Changes to a nanobody against the Moraxella tail assembly chaperone

The target is the tail assembly chaperone from Moraxella.

Target sequence: MAKTLTDDELAQLERQEQEQAQAKQTQNEPDYAQDLSILFPNQSLLIGGKTVKLKEYAFVEWLALRQTYAPFIAKFTALMTASDDVLVDDVLAFFEDEFADLKGLLLASLDEPADFLDSLTLTEMESLMLGWWQVNKHFFMKSVVRAVRKNQTKSQSAGA

Starting nanobody, with both chains numbered sequentially: EVQLVESGGGLVQPGGSLRLSCAASGRTFSIDVMGWFRQAPGKGRELVASIVIFNGGTYYPDSVEGRFTISRDNAKRMVYLQMNSLRAEDTAVYYCAALADNLLGEEELYWGQGTQVTVSS

Here is the predicted structure of the unmutated complex.
Amino acid sequence: MAKTLTDDELAQLERQEQEQAQAKQTQNEPDYAQDLSILFPNQSLLIGGKTVKLKEYAFVEWLALRQTYAPFIAKFTALMTASDDVLVDDVLAFFEDEFADLKGLLLASLDEPADFLDSLTLTEMESLMLGWWQVNKHFFMKSVVRAVRKNQTKSQSAGA
Amino acid sequence: EVQLVESGGGLVQPGGSLRLSCAASGRTFSIDVMGWFRQAPGKGRELVASIVIFNGGTYYPDSVEGRFTISRDNAKRMVYLQMNSLRAEDTAVYYCAALADNLLGEEELYWGQGTQVTVSS
């Protein structure tokens, strides 16, 4: 049985929605996400005493990067869709295995010279990789989400 | 998505110790920061420890500095809160929290169910 709202009921519903939104805004609600991230200033991390900034790719820049690094993105998408449990160490191992491509993606996100990466320790490089991921992951996660949706509508993908 | 399950709460005498555990499951690679909050009766939730996943940095408010230690075991997808020298004012429900991106790329705060810690003389 479908119910059609009267003009009075619509106005009341809209007023209730506005009051709820305003109450949320005027409640002095703590920003727990801000509290939790107190040590992570946006796009910066500390490497060897130096503050290093990572940038999100511009959209047009990403289109070029996506073309250049398509094999990397395909392999990453396969990693991320193989299991519901993907550990940090699994992704870091993948990044090490595919570093020839990842290096270009890292440098595109940095305002540092190309040789900056040559002297990083393992720990410093892992921090940079994770920071880069934090800044740019949404570009890569779109490929993963698309693949998940395709698998749900198809019972099969090209395999061996 | 990310799911968090706390354990390790209980009753302890003042000066005692407890170790809280938080098991993360799901897309744990997407987690940027994890931490512990507590909520005493009649009060809001307050942060007691946090750890940044990519650089390991930790933070503690003054009320727990030197007594509480947060740590992470990436292989087991666990975060721990070691609580030492417990006081009556530490009595609260303790919640594990994580910042992670959802499937739309939006940052979300995920909570566990909470675990009760009671410090009673």

Structures and outcomes alike are computed: a structure prediction model's own interface score, not a laboratory assay, decides whether each variant counts as stronger or weaker.

1. The first variant carries G57K, which puts a long, positively charged side chain in CDR2 where the template, here the starting nanobody, has none. Predicted affinity for the G57K variant stays about the same. Neither G57 nor K57 can be assigned a contact, because the model does not settle on a trustworthy placement of the binder in either case. The contacts therefore cannot say why the added charge makes no difference. The template is unchanged.

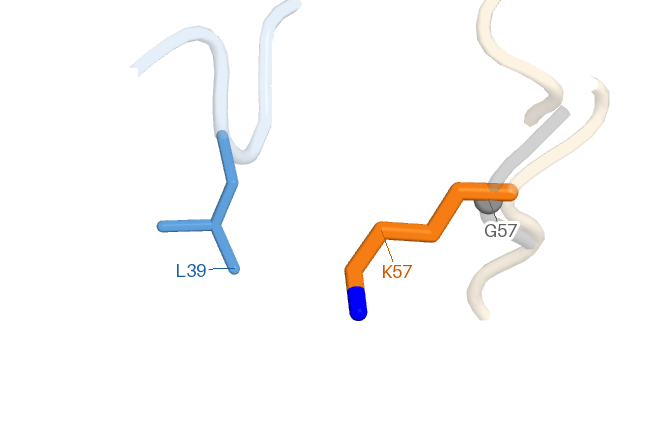
Close-up of G57K, with the old side chain in gray, the new one in orange and target residue L39 in blue. Here and below, any dashes link polar atoms that lie close in one sampled model; the description keeps to bonds found in a majority of the models.

2. This variant carries I53D, also in CDR2, exchanging a greasy, branched side chain for a short acidic one. With I53D in place, binding to the target is predicted to be weaker than for the template. Again there is no dependable pose before or after the change, so no lost contact can be named. One possible reading is that a negative charge is less welcome here than a hydrophobic group, but the structures do not test it. The starting nanobody remains the template.

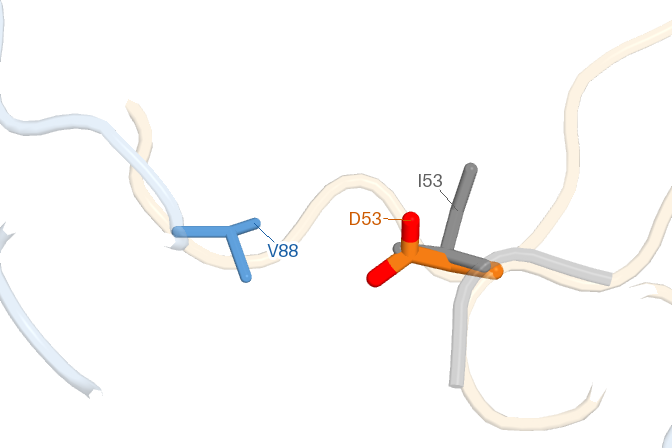
Close-up of I53D, with target residue V88 drawn.

3. The change here is V33I in CDR1, which lengthens a hydrophobic side chain by one carbon. The V33I variant shows improved predicted binding to the target. V33 has no reliable placement in the template, whereas I33 is modelled against L36 and S37 of the target. The extra carbon probably helps by offering more hydrophobic surface to L36. V33I is carried forward, and the template now has I33.

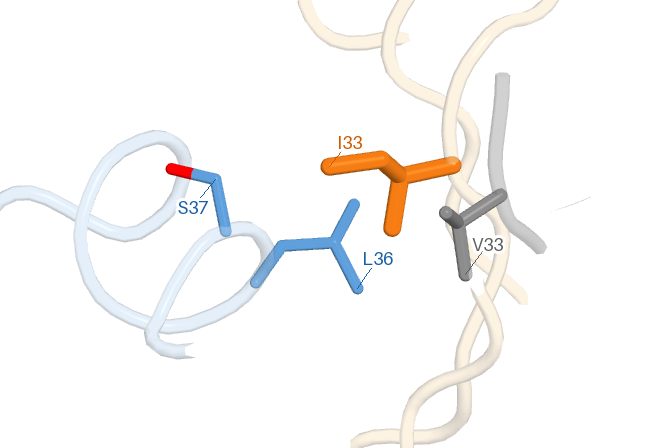
Close-up of V33I, with target residues L36 and S37 drawn.

4. Position 53 in CDR2 changes again, this time by I53W, from a medium-sized aliphatic side chain to a large aromatic one. The complex formed by the target and the binder bearing I53W is predicted to be looser than with the template. I53 itself has no lasting contact with the target, and with W53 the model no longer gives a dependable pose. The contacts do not explain the loss. Since an acidic residue and a bulky aromatic one both score worse here, charge alone cannot account for the position's sensitivity. The template keeps I53.

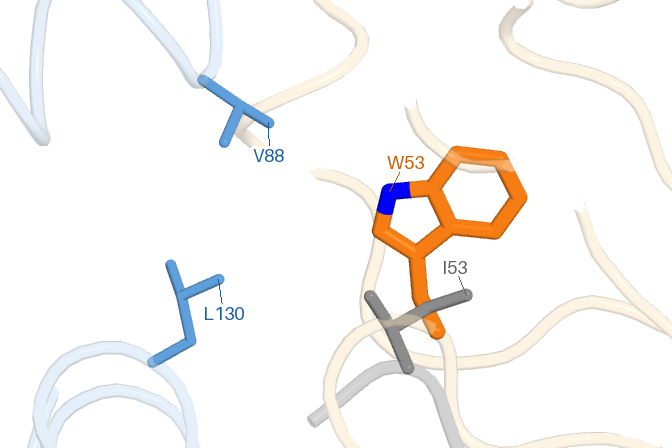
Close-up of I53W, with target residues V88 and L130 drawn.

5. In CDR1, R27L replaces a long, positively charged side chain with a shorter, uncharged, hydrophobic one. If R27L were made, binding of this binder to the target would probably be compromised, according to the prediction. In the template, R27 makes only light contact with the target's M80, S83, D84, D85 and V86; with L27 the reliable pose disappears. The likely cost is the positive charge, which suits a stretch containing two aspartates. The template keeps R27.

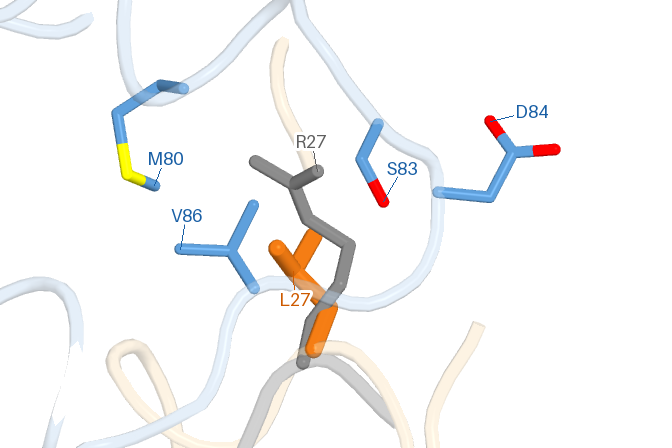
Close-up of R27L, with target residues M80, S83, D84 and V86 drawn.

6. Two changes are made together: F29M in CDR1, from an aromatic to a flexible, unbranched side chain, and A97L in CDR3, from a small to a larger aliphatic one. The F29M/A97L variant is predicted to bind far more weakly than the template. F29 sits among the target's V88, V91, F95, L130 and W133, while A97 only grazes L36. Neither replacement has a dependable placement. Loss of the aromatic ring from a hydrophobic, partly aromatic site is a plausible cause, but the pair does not show which change does the harm. Neither is carried forward.

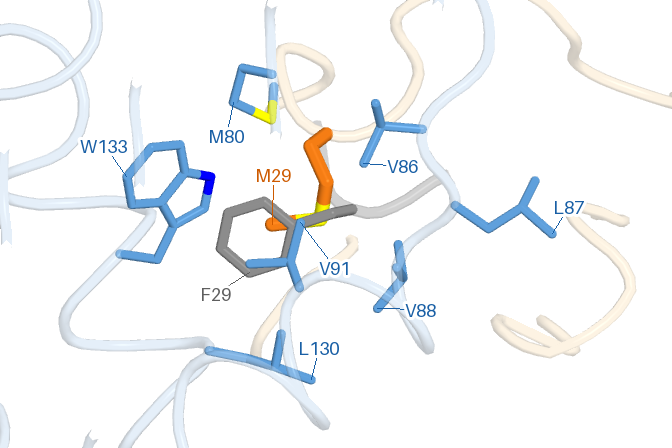
Close-up of F29M, with target residues M80, V86, L87, V88, V91, L130 and W133 drawn.

7. S30F, in CDR1, exchanges a small polar side chain for a large aromatic one. Predicted affinity for the S30F variant goes up. S30 has no stable contact with the target, whereas F30 lies against the target's M80 and W133. The gain probably comes from new hydrophobic and aromatic contact where the serine offers little. S30F joins V33I in the template.

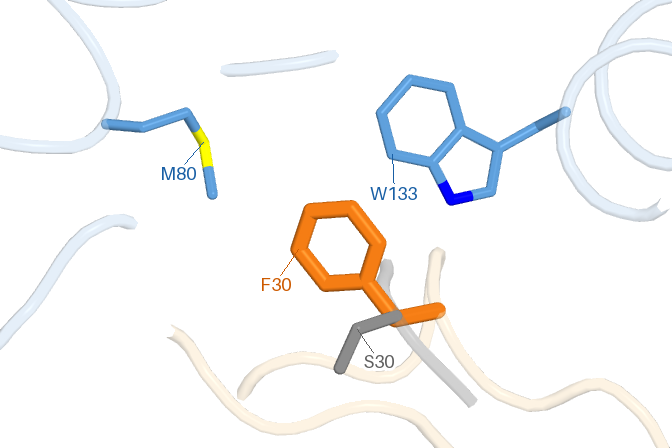
Close-up of S30F, with target residues M80 and W133 drawn.

8. N55S, in CDR2, shortens a polar side chain while leaving it able to hydrogen-bond. With N55S in place, binding to the target is predicted to be weaker than for the template. The N55 side chain hydrogen-bonds to the backbone of the target's N42 and S44 and rests on L45; S55 holds no lasting contact. The binder also moves: R27 gains a salt bridge with D84 and F29 gains F76 and M80, but F29 loses L130, F30 loses W133 and D32 loses Q134. Serine is probably too short to replace what asparagine provides. The template keeps N55.

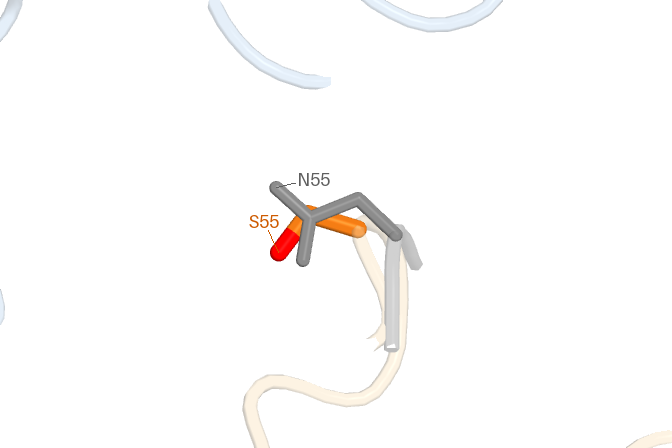
Close-up of N55S, showing the old and new binder side chains.

9. Y59F, at the end of CDR2, removes a single hydroxyl group and keeps the aromatic ring. The Y59F variant shows essentially unchanged predicted binding to the target. Y59 and F59 both lie against I38 and L39 of the target. The ring appears to supply the useful contact, with the hydroxyl adding little. The template keeps Y59.

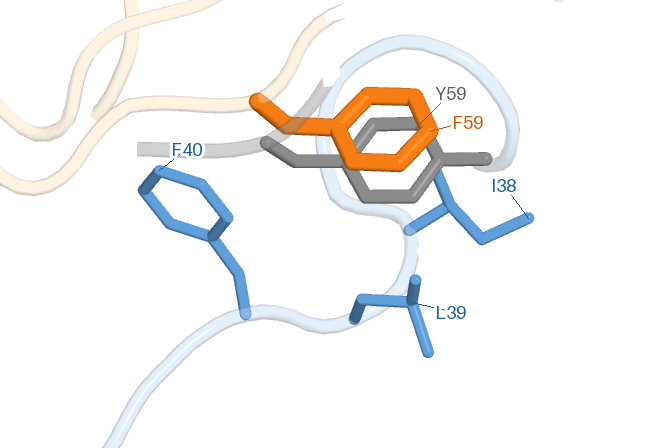
Close-up of Y59F, with target residues I38, L39 and F40 drawn.

10. F54N, in CDR2, replaces a large aromatic side chain with a small polar one. The complex formed by the target and the binder bearing F54N is predicted to be far looser than with the template. F54 is in contact with the target's Q43, L45, L130, G131 and Q134, and with N54 no dependable pose remains. Asparagine is smaller and more polar, so it probably cannot replace the phenylalanine's broad hydrophobic contact. The template keeps F54.

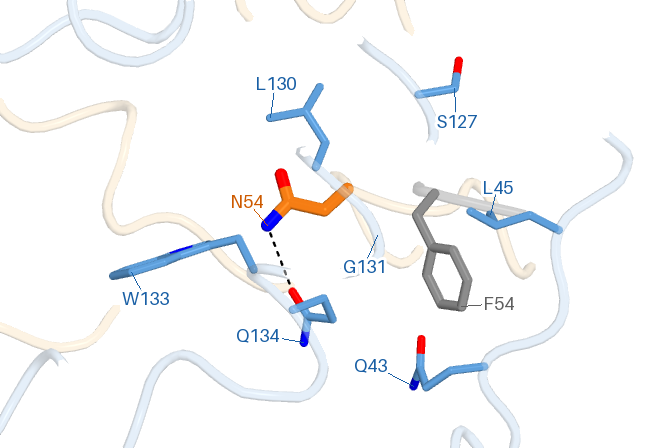
Close-up of F54N, with target residues Q43, L45, S127, L130, G131, W133 and Q134 drawn.

11. N55V returns to position 55 in CDR2, now exchanging the polar asparagine for a branched hydrophobic residue. If N55V were made, binding of this binder to the target would probably be improved, according to the prediction. The side-chain hydrogen bonds from N55 to the backbone of N42 and S44 are lost, but V55 keeps L45, adds contact with Q43 and Q134, and hydrogen-bonds to Q134 through its own backbone. Nearby, R27 gains a hydrogen bond to the backbone of S83 and contact with D84, and F29 gains F76; F29 gives up F95, D32 gives up Q134 and F54 gives up Q43. The wider contact around V55 probably outweighs the lost hydrogen bonds. N55V is carried forward, alongside V33I and S30F.

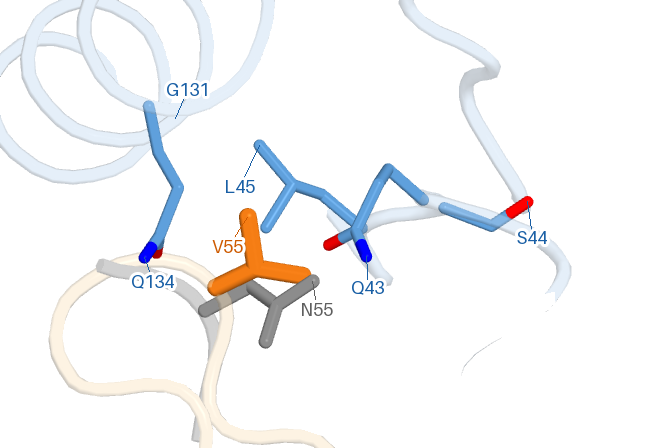
Close-up of N55V, with target residues Q43, S44, L45, G131 and Q134 drawn.

12. F54R, in CDR2, substitutes a long, positively charged side chain for the aromatic one. The F54R variant is predicted to bind far more weakly than the template. F54 rests on the target's V88, L130, W133 and Q134, with a backbone hydrogen bond to Q134. R54 still reaches L130 and W133 and hydrogen-bonds to Q134, but it loses V88 and brings its positive charge close to K137. Elsewhere, F29 loses F76, F30 loses V86 and D32 loses a hydrogen bond to Q134. Repulsion from K137, together with poorer hydrophobic contact, is a likely cause. The template keeps F54.

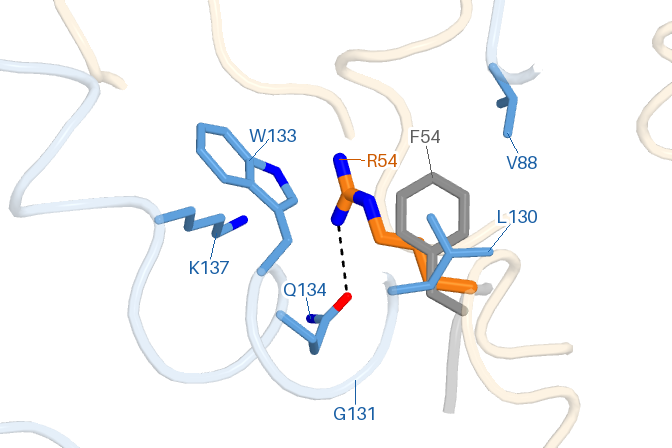
Close-up of F54R, with target residues V88, L130, G131, W133, Q134 and K137 drawn.

13. Two CDR1 changes are paired: G26I, which gives a glycine a branched hydrophobic side chain, and F29M, which removes an aromatic ring. Predicted affinity for the G26I/F29M variant goes down sharply. G26 only brushes D84, D85 and V86 of the target, while F29 contacts F76, V86, V88, V91 and W133 and shares a backbone-to-backbone hydrogen bond with V86. Neither I26 nor M29 has a reliable placement. Losing the ring may again be costly, but the added bulk at position 26 could also contribute, and the pair cannot separate them. The template keeps G26 and F29.

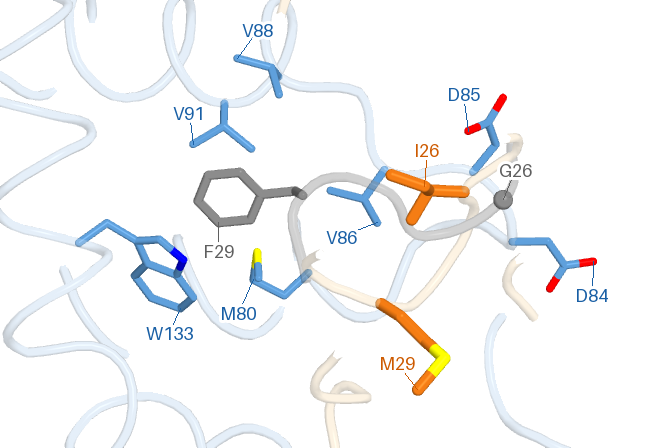
Close-up of G26I and F29M, with target residues M80, D84, D85, V86, V88, V91 and W133 drawn.

14. Two CDR3 changes come together: L99F, from an aliphatic to an aromatic side chain, and D101Y, from a small acidic one to a large aromatic one. With L99F/D101Y in place, binding to the target is predicted to be stronger than for the template. Position 99 rests on the target's A33 before and after. D101 has a salt bridge with K137, which Y101 exchanges for contact with K137 and M141. R27 also gains V148, and F30 gains V144 and V145, while R27 loses its hydrogen bond to the backbone of S83 and F29 loses both F76 and its backbone hydrogen bond with V86. Larger aromatic surfaces probably compensate for the lost salt bridge, though the share of each change is unknown. Both are carried forward.

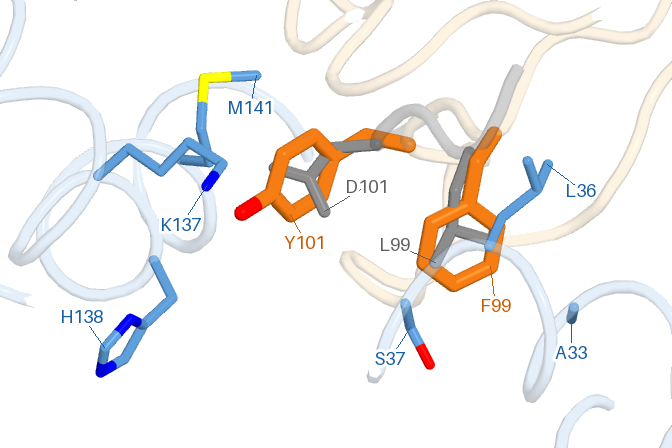
Close-up of L99F and D101Y, with target residues A33, L36, S37, K137, H138 and M141 drawn.

15. Two more CDR3 changes are paired: L104W, which enlarges a hydrophobic side chain into an aromatic one, and E106S, which replaces an acidic side chain with a small neutral one. The L104W/E106S variant shows improved predicted binding to the target. L104 lies against the target's E14 and E17, whereas W104 lies against R149. E106 gives up its hydrogen bond to Q18, and S106 has no stable contact. V55 also gains contact with Q134. Tryptophan's large surface beside R149 may help, but the benefit cannot be assigned to either change alone. Both are carried forward.

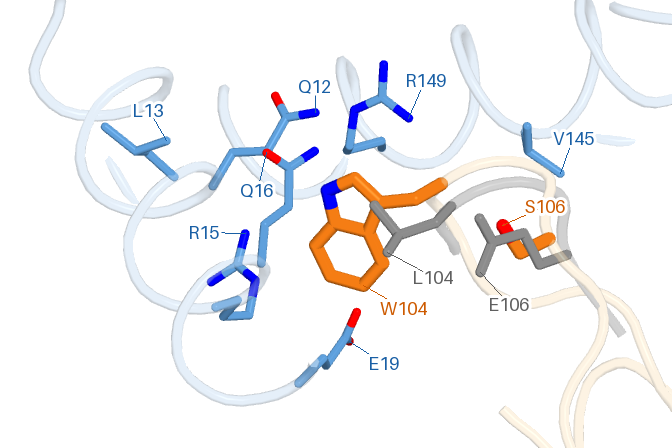
Close-up of L104W and E106S, with target residues Q12, L13, R15, Q16, E19, V145 and R149 drawn.

16. G26I appears again in CDR1, now paired with F29Y, which keeps the aromatic ring at position 29 but adds a hydroxyl group. The complex formed by the target and the binder bearing G26I/F29Y is predicted to be far looser than with the template. G26 makes slight contact with D84, and I26 makes none that lasts. F29 touches M80, V88, V91 and W133; Y29 keeps only M80 among these and touches V86. The binder shifts, so that F30 gains V148 and V55 gains L130, while R27 loses V148, D32 loses its hydrogen bond to Q134 and V52 loses Q134. The polar hydroxyl may fit poorly in this hydrophobic site, although G26I could share the blame. Neither change is carried forward.

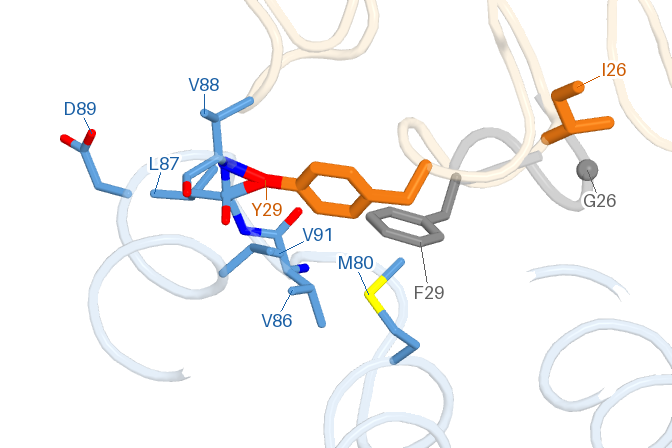
Close-up of G26I and F29Y, with target residues M80, V86, L87, V88, D89 and V91 drawn.

The best design overall is the template that emerges from variant 15, carrying S30F, V33I, N55V, L99F, D101Y, L104W and E106S. It is predicted to bind far more strongly than the starting nanobody, and its modelled pose is a confident one.

Final binder: EVQLVESGGGLVQPGGSLRLSCAASGRTFFIDIMGWFRQAPGKGRELVASIVIFVGGTYYPDSVEGRFTISRDNAKRMVYLQMNSLRAEDTAVYYCAAFAYNLWGSEELYWGQGTQVTVSS

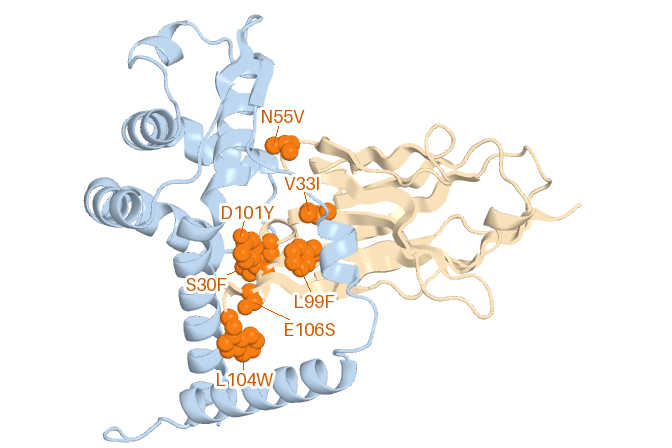
The whole final complex, with the target in pale blue, the binder in pale orange and the side chains that differ from the start as orange spheres.

What this target wants from a binder, as far as the predictions go, is a mostly hydrophobic and aromatic surface with a few well-placed charges. CDR1 and CDR2 carry its center. The predictions favor phenylalanine at position 54, beside the target's V88 and W133; asparagine and arginine there both cost a great deal. They also favor keeping F29 among M80, V88, V91 and W133, although methionine and tyrosine were tried there only alongside other changes. Phenylalanine at 30, isoleucine at 33 and valine at 55 each help on their own, and at 55 hydrophobic contact does better than either asparagine or the shorter serine.

Charge matters at the edges. R27 lies near D84, and leucine in its place is predicted to be weaker. In the final model D32 forms a salt bridge with K137 and R77 forms one with D85, though neither binder residue was varied. A positive charge placed near K137, as at position 54, is best avoided.

In CDR3, the predictions favor the aromatic set F99, Y101 and W104, which meets A33 and S37, then K137 and M141, then R149. These came in pairs, so their separate worth stays open, as does that of S106. Position 53 is better left as isoleucine than changed to aspartate or tryptophan, for reasons the contacts do not reveal. G57K and Y59F make little difference, so those two positions seem more tolerant, at least of these changes.